# Reshaping a minibinder interface, swap by swap

The target was a T9SS type A sorting domain-containing protein from a Chlorobiota bacterium.

Target sequence: MKQALRILMWLGATVALWASWSSPPQTGSSPPILQPSLQQSDRRTIADSLPRENRIHSIRESNGEYLLVIELATDQMRLDIGVYNLLGKRVATVYQGRAAAGVREYPIPTAGLPNGIYICVVQGNGFRLAQKFALSR

Starting binder: MTFYEELEEALETFKRELEESDDPEAVEERHMERLSRLLNKYDDVDPAEVLERLKAGGRFYEAYERALQ

Backbone model:
């Protein structure tokens, strides 16, 4: 289902890539999530921003340190974030435990890992997300 | 060729090299380099699905090591 094909429905969701990471207008002119305004002045209109979704925003590297940035749609009672090598072996734990909805950042422990490509997996209630990243020192 | 076809070829090569080689660490390194190149070549694959396939290769490697003991 998630063959990345609901793009038509995600016209607004593609805006997630438009977030302010690229020299965007700084204020005011950034579109709100997905829609400029729902004010067709109908109070009976269900107030809907589109729901948040569970996603990995990025894995950022700075001076050999790696930071995972994710978004959680709902509170998580058993969030599990691990790093796997290309033999599928879990080689590090990034986080395990409860996490509140919203944007979260976690340092990825990379000490002792050889250079190469790894897969970071974010597992929560009803979802499993992964992103590859290259470890280079 | 699609990513998953290339991945299956890589897994078959890995199994064959393990069975033929007297140096499983070198085979593992070649396998991980081959997978790294494959994953760099395709940027639109779902790494969660890929990981499940990679775990199968890892289980084969572990079974191979046990058989050597």
């Amino acid at each position: 289902m998630k063959q990345a094909l609901r793009i038509l429905m995600w016209l607004g969701a593609t805006v997630a890539l438009w977030a302010s990471w690229s020299s965007p207008p700084q204020t005011g002119s950034s579109p709100p999530i997905l829609q400029p305004s729902l004010q067709q002045s109908d109070r009976r209109t269900i107030a809907d921003s589109l729901p948040r979704e569970n996603r990995i925003h990025s894995i950022r590297e700075s001076n050999g340190e790696y930071l995972l940035v994710i978004e959680l749609a709902t509170d998580q009672m058993r969030l599990d974030i691990g790093v796997y090598n290309l033999l599928g072996k879990r080689v590090a734990t990034v986080y395990q435990g409860r996490a509140a909805a919203g944007v979260r950042e976690y340092p990825i422990p990379t000490a002792g890992l050889p250079n190469g490509i790894y897969i970071c997996v974010v597992q929560g209630n009803g979802f499993r997300l992964a992103q590859k990243f290259a470890l280079s020192r | 060729m699609t990513f998953y076809e290339e991945l299956e070829e890589a897994l078959e090569t890995f199994k064959r090299e393990l069975e033929e080689s007297d140096d499983p660490e070198a085979v593992e390194e070649r396998h991980m380099e081959r997978l790294s190149r494959l994953l760099n070549k395709y940027d639109d694959v779902d790494p969660a699905e890929v990981l499940e396939r990679l775990k199968a290769g890892g289980r084969f490697y572990e079974a191979y090591e046990r058989a050597l003991q």

All structures and binding outcomes here were computed, not measured.

## Around the target's Tyr84, Leu86 and Leu87

The first step combined E28R, L35E and L54F, and predicted binding fell far below that of the starting design. The binder's Glu28 had rested against target Leu87, while its Leu35 and Leu54 met target Leu86 from separate helices. The variant could not be placed reliably. Adding charge and bulk around these greasy loop residues may have spoiled the fit.

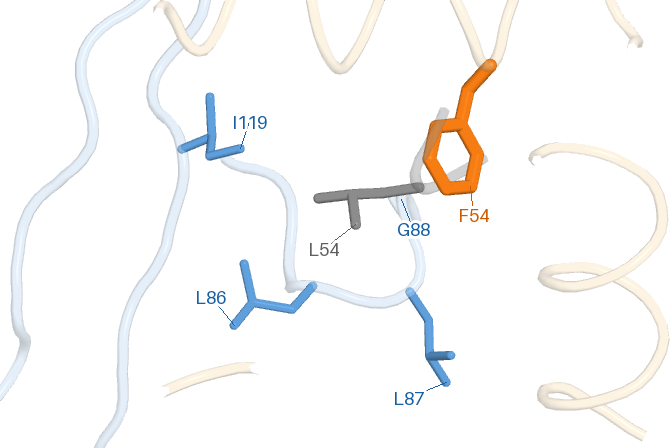
L54F, overlaid on the earlier pose near target Leu86 and Leu87, with the old side chain gray, the new one orange and target residues blue. The close-ups each come from a single predicted structure, whose polar contacts are dashed; the text counts only contacts that most of the models share.

With L35Y, P47F and E52V, binding was expected to decrease relative to the running best, still the starting design. The binder's Tyr35 kept contact with target Leu86, and its Phe47 reached further than proline, adding target Ile119 and Lys132. But Val52 gave up a salt bridge to target Arg128, a loss that may have outweighed the added packing.

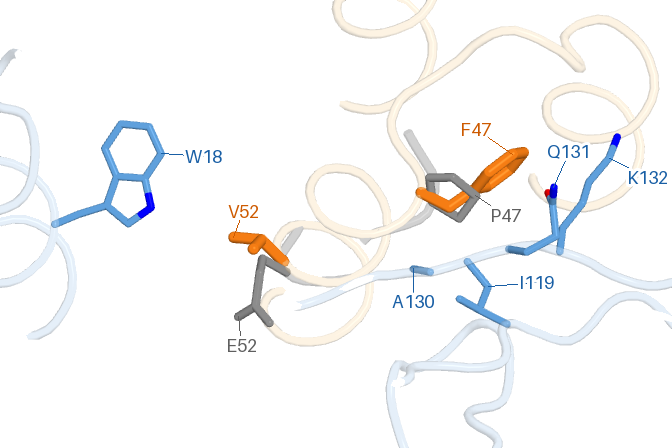
P47F and E52V, with target Trp18, Ile119 and Ala130 to Lys132.

When S36V and L51D were introduced, modelled binding declined sharply. Binder Ser36 had touched target Ile117, and Leu51 had nestled against target Tyr84 and Ile119. No dependable pose emerged, plausibly because aspartate is costly to bury against such nonpolar partners.

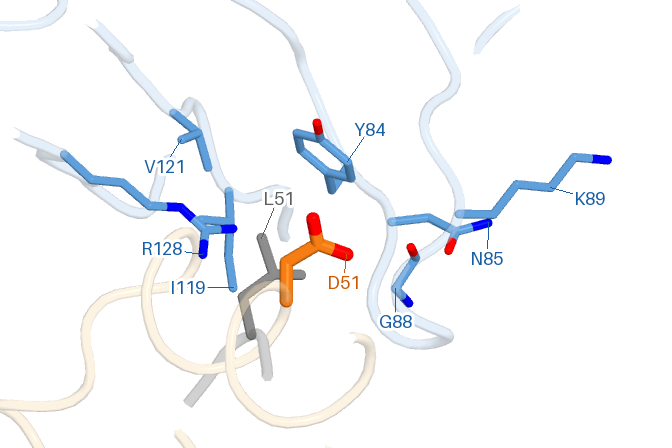
L51D, overlaid on the earlier pose near target Tyr84 and Ile119.

For S36A, N40H and L51P, the prediction was far worse, again with no trustworthy placement. Binder Asn40 had only grazed the target. Proline at 51 seemed the likelier culprit, since it removes leucine's reach toward target Tyr84 and tends to break helices.

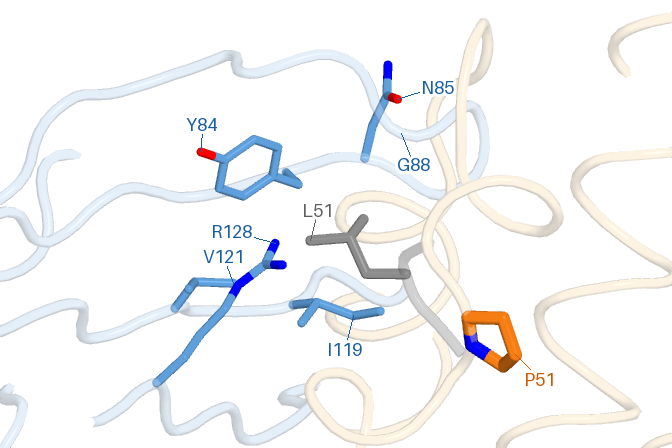
L51P, overlaid on the earlier pose near target Tyr84 and Ile119.

The Y42W, P47T and L54Y variant had a much lower predicted affinity than the running best. Binder Tyr42 had made a backbone hydrogen bond to target Lys132, and Pro47 had lain against target Ala130 and Gln131. Tyrosine at 54 may have crowded target Leu86, but the new pose was too uncertain to tell.

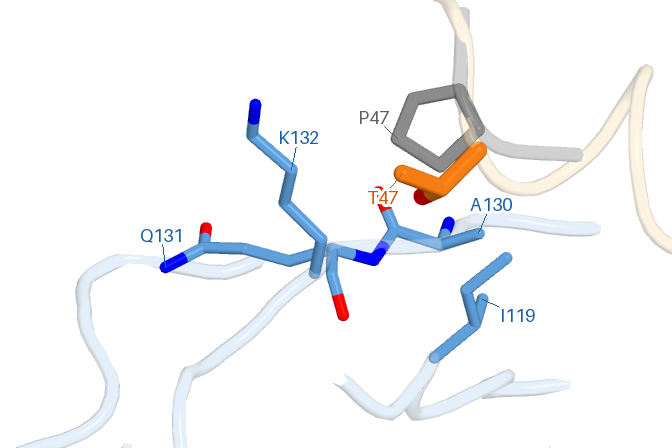
P47T, overlaid on the earlier pose near target Ala130 to Lys132.

L35S, N40P and L54I sent computed binding far down. The small Ser35 scarcely reached target Leu86, although Ile54 still met it. The binder shifted, and its Leu39 lost both its contact with target Leu86 and its backbone hydrogen bond to target Lys132. Lost hydrophobic bulk and a proline in the second helix could each have contributed.

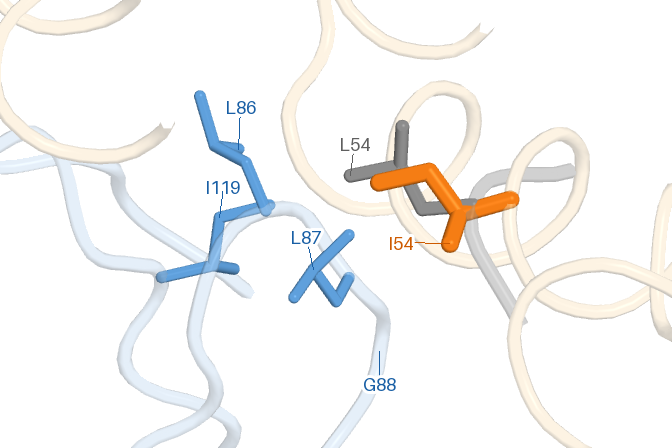
L54I beside target Leu86, Leu87, Gly88 and Ile119.

## Along the target's Arg128 to Lys132 strand

The prediction for S36M, P47V and L54T placed the variant far below the running best. The original residues had touched the target's Ile117, Ala130, Gln131 and Leu86. With no reliable new pose, the contacts could not show which swap mattered.

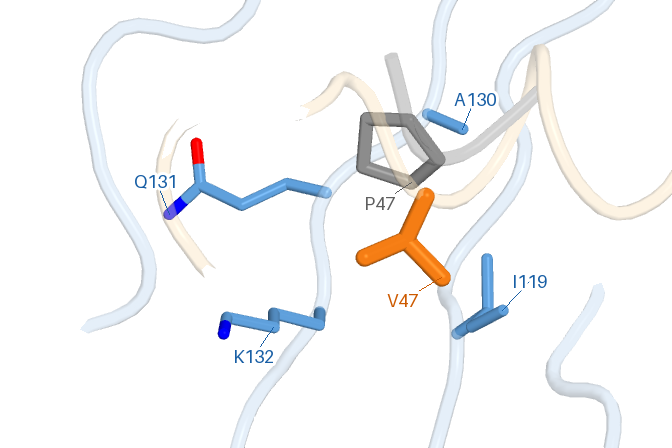
P47V, overlaid on the earlier pose near target Ala130 to Lys132.

With D43K, P47H and G58R, binding was expected to increase, and this variant became the running best. In a shifted pose, His47 kept proline's partners and added target Lys132. Gly58 had hardly met the target, whereas Arg58 lay along its Leu87, Gly88 and Lys89, despite that lysine's like charge. Binder Lys43 made no lasting contact, so the wider packing at 47 and 58 was the likelier source of the gain.

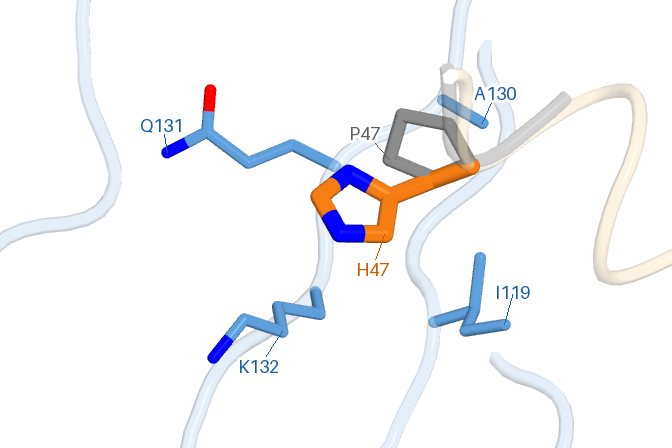
P47H beside target Ile119 and Ala130 to Lys132.

When A48V and Y64R were added, predicted binding improved, and both were carried forward. Ala48 had only brushed target Arg128 and Ala130. As the pose adjusted, the larger valine settled against both, and against Leu129 between them. Binder position 64 had no consistent contact before or after, suggesting that valine helped by filling space over the strand.

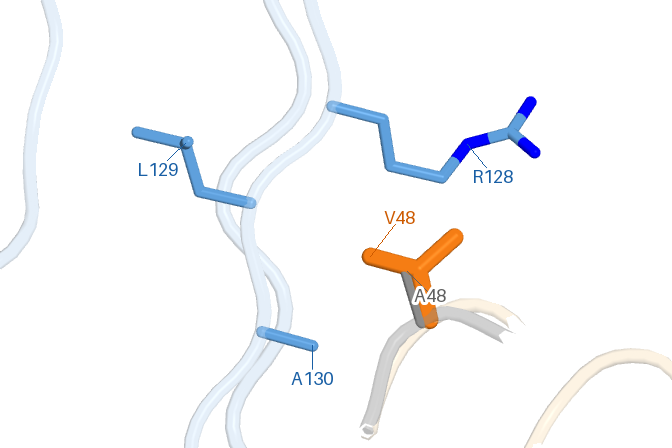
A48V beside target Arg128, Leu129 and Ala130.

For Y4E, H47E and G57S, the computed call was better, making this the running best. Glu47 retained histidine's packing and added a hydrogen bond to the backbone of target Lys132, while binder Tyr42 regained its backbone bond to that residue. A carboxylate is a good partner for an exposed backbone amide, which may explain the gain. Neither Glu4 nor Ser57 steadily touched the target.

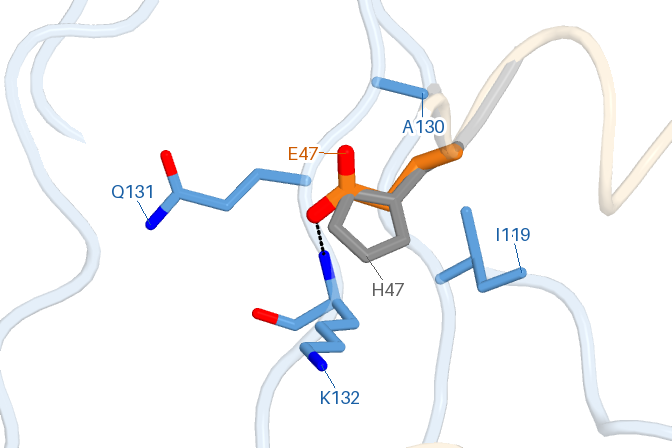
H47E beside target Ile119 and Ala130 to Lys132.

## The target's Leu86 to Lys89 loop and neighboring strands

The F14T, S36A and R58I variant had a lower predicted affinity than the running best. Ile58 touched target Leu87 instead of Gly88 and Lys89, Ala36 only skimmed target Ile117, and Thr14 lost phenylalanine's faint contact with target Leu87. New loop contacts from the binder's His31 and Met32 apparently did not compensate.

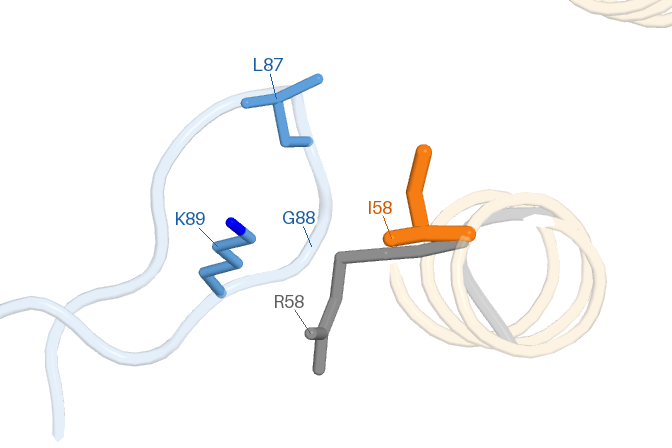
R58I beside target Leu87, Gly88 and Lys89.

F14V, E52R and L54T brought modelled binding down steeply. Arginine at 52 replaced the salt bridge partner of target Arg128 with a like charge and found no steady contact, nor did Val14. The binder shifted, with Thr54 meeting target Leu87 rather than Leu86. Either the charge reversal or the lost leucine could have been costly.

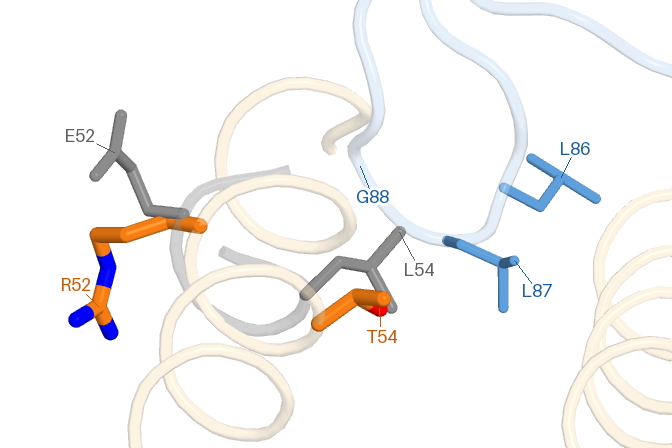
L54T and E52R, with target Leu86, Leu87 and Gly88.

The prediction for N40Q and Y42E came out about level with the running best, and the swaps were not kept. The longer Gln40 made fuller contact with target Ile117 than asparagine had. Glu42 preserved the backbone hydrogen bond to target Lys132, which suggested that this bond did not need tyrosine's ring.

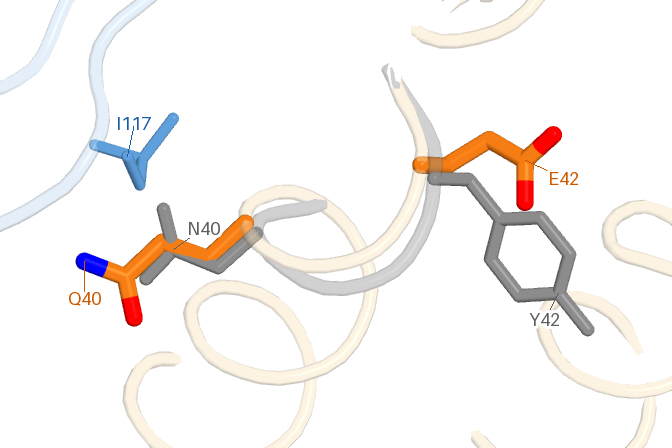
Y42E and N40Q, with target Ile117.

With E52L and R58E, binding was expected to decrease greatly. Leu52 could not form the salt bridge and only grazed target Arg128. Glu58 kept contact with target Lys89 but not Gly88. An acid beside a lysine looks attractive, yet no salt bridge appeared there to replace the lost one.

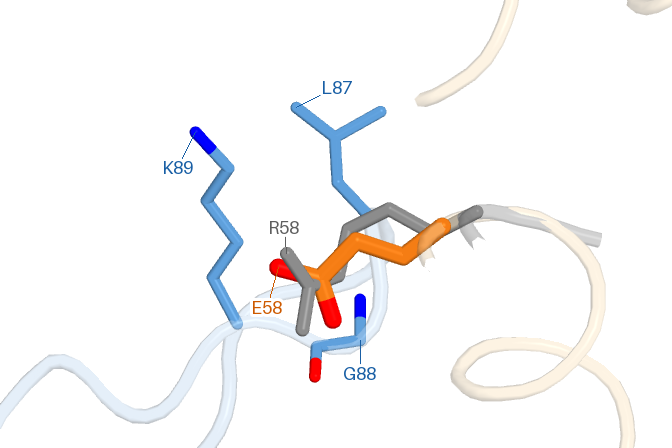
R58E beside target Leu87, Gly88 and Lys89.

When L35F and R58K were introduced, predicted binding declined sharply. Phe35 still met target Leu86, and Lys58 touched target Lys89 while losing Gly88. These modest contact changes did not explain so large a drop, though preserving hydrophobicity and charge was evidently not enough.

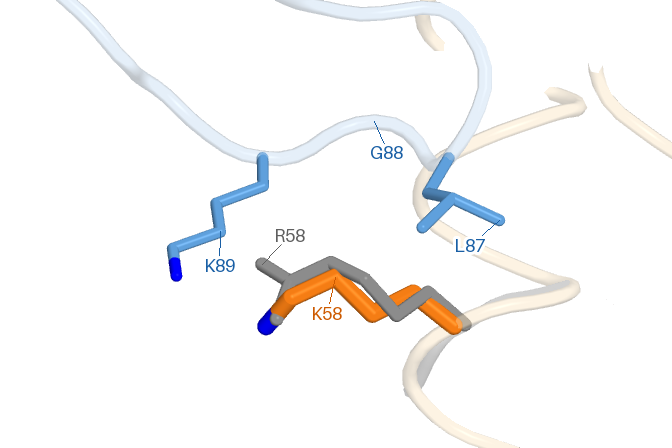
R58K beside target Leu87, Gly88 and Lys89.

For V48S and R58H, the prediction was worse. Ser48 traded valine's packing along the strand for a hydrogen bond to target Arg128. The pose moved, and His58 touched target Leu87 and Lys89 but not Gly88. A polar bond that competes with water may have been a poor substitute for valine's close fit.

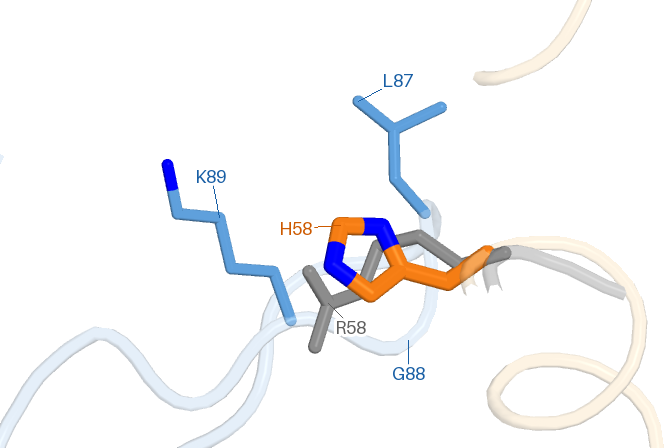
R58H beside target Leu87, Gly88 and Lys89.

The M32E, L51D and L54P variant had a far lower computed affinity than the running best. Binder Met32 had covered target Leu86 and Leu87, while Leu51 and Leu54 had met target Tyr84 and Leu86, respectively. No credible pose remained, probably because the swaps put acids on a nonpolar face and a proline within a helix.

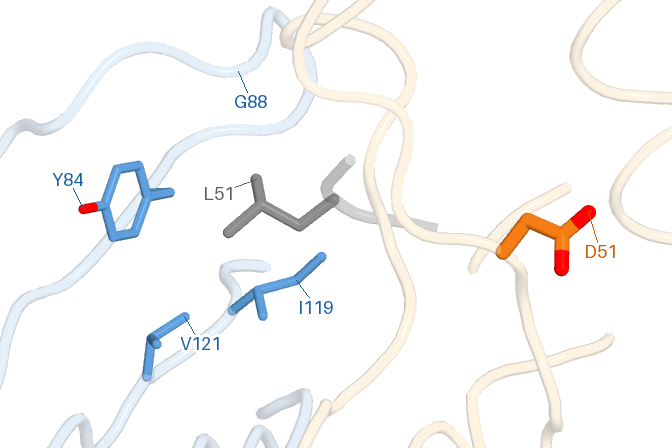
L51D, overlaid on the earlier pose near target Tyr84, Gly88, Ile119 and Val121.

## What this target wants from a binder

The best design came from the tenth step and carried Y4E, D43K, P47E, A48V, G57S, G58R and Y64R. It was predicted to bind far better than the start, with a confidently modelled interface.

Final binder: MTFEEELEEALETFKRELEESDDPEAVEERHMERLSRLLNKYKDVDEVEVLERLKASRRFYEARERALQ

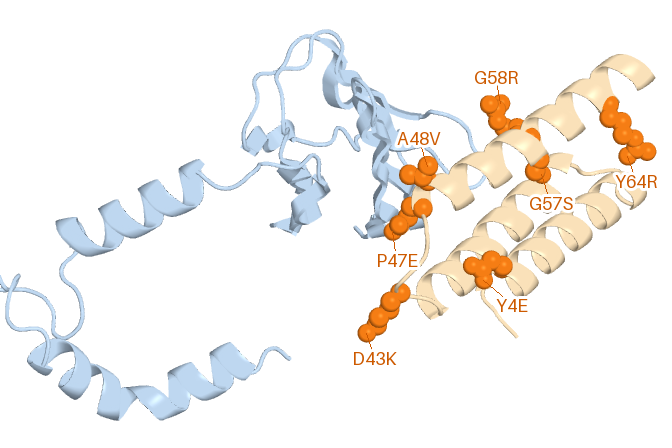
The final complex, with the target pale blue, the binder pale orange and side chains that differ from the start as orange spheres.

Every step changed several residues, so preferences at single positions remain inferences. The predictions favored a nonpolar center, with the binder's Met32, Leu35, Leu39 and Leu54 around target Leu86 and its Leu51 against target Tyr84. Every variant that replaced Leu35, Leu51 or Leu54 fared worse, even when the replacement was hydrophobic.

Along the target's strand, they favored glutamate at binder position 47 to bond with the Lys132 backbone, a compact nonpolar valine at 48, and glutamate at 52 to pair with target Arg128. Binder positions 39 and 42 supplied backbone hydrogen bonds, and 40 and 42 tolerated new polar side chains. Beside target Gly88 and Lys89, designs with arginine at 58 did best.

The predictions argued against putting charges or aromatic rings in place of the central leucines, introducing prolines into the contacting helices, and giving up the salt bridge to target Arg128.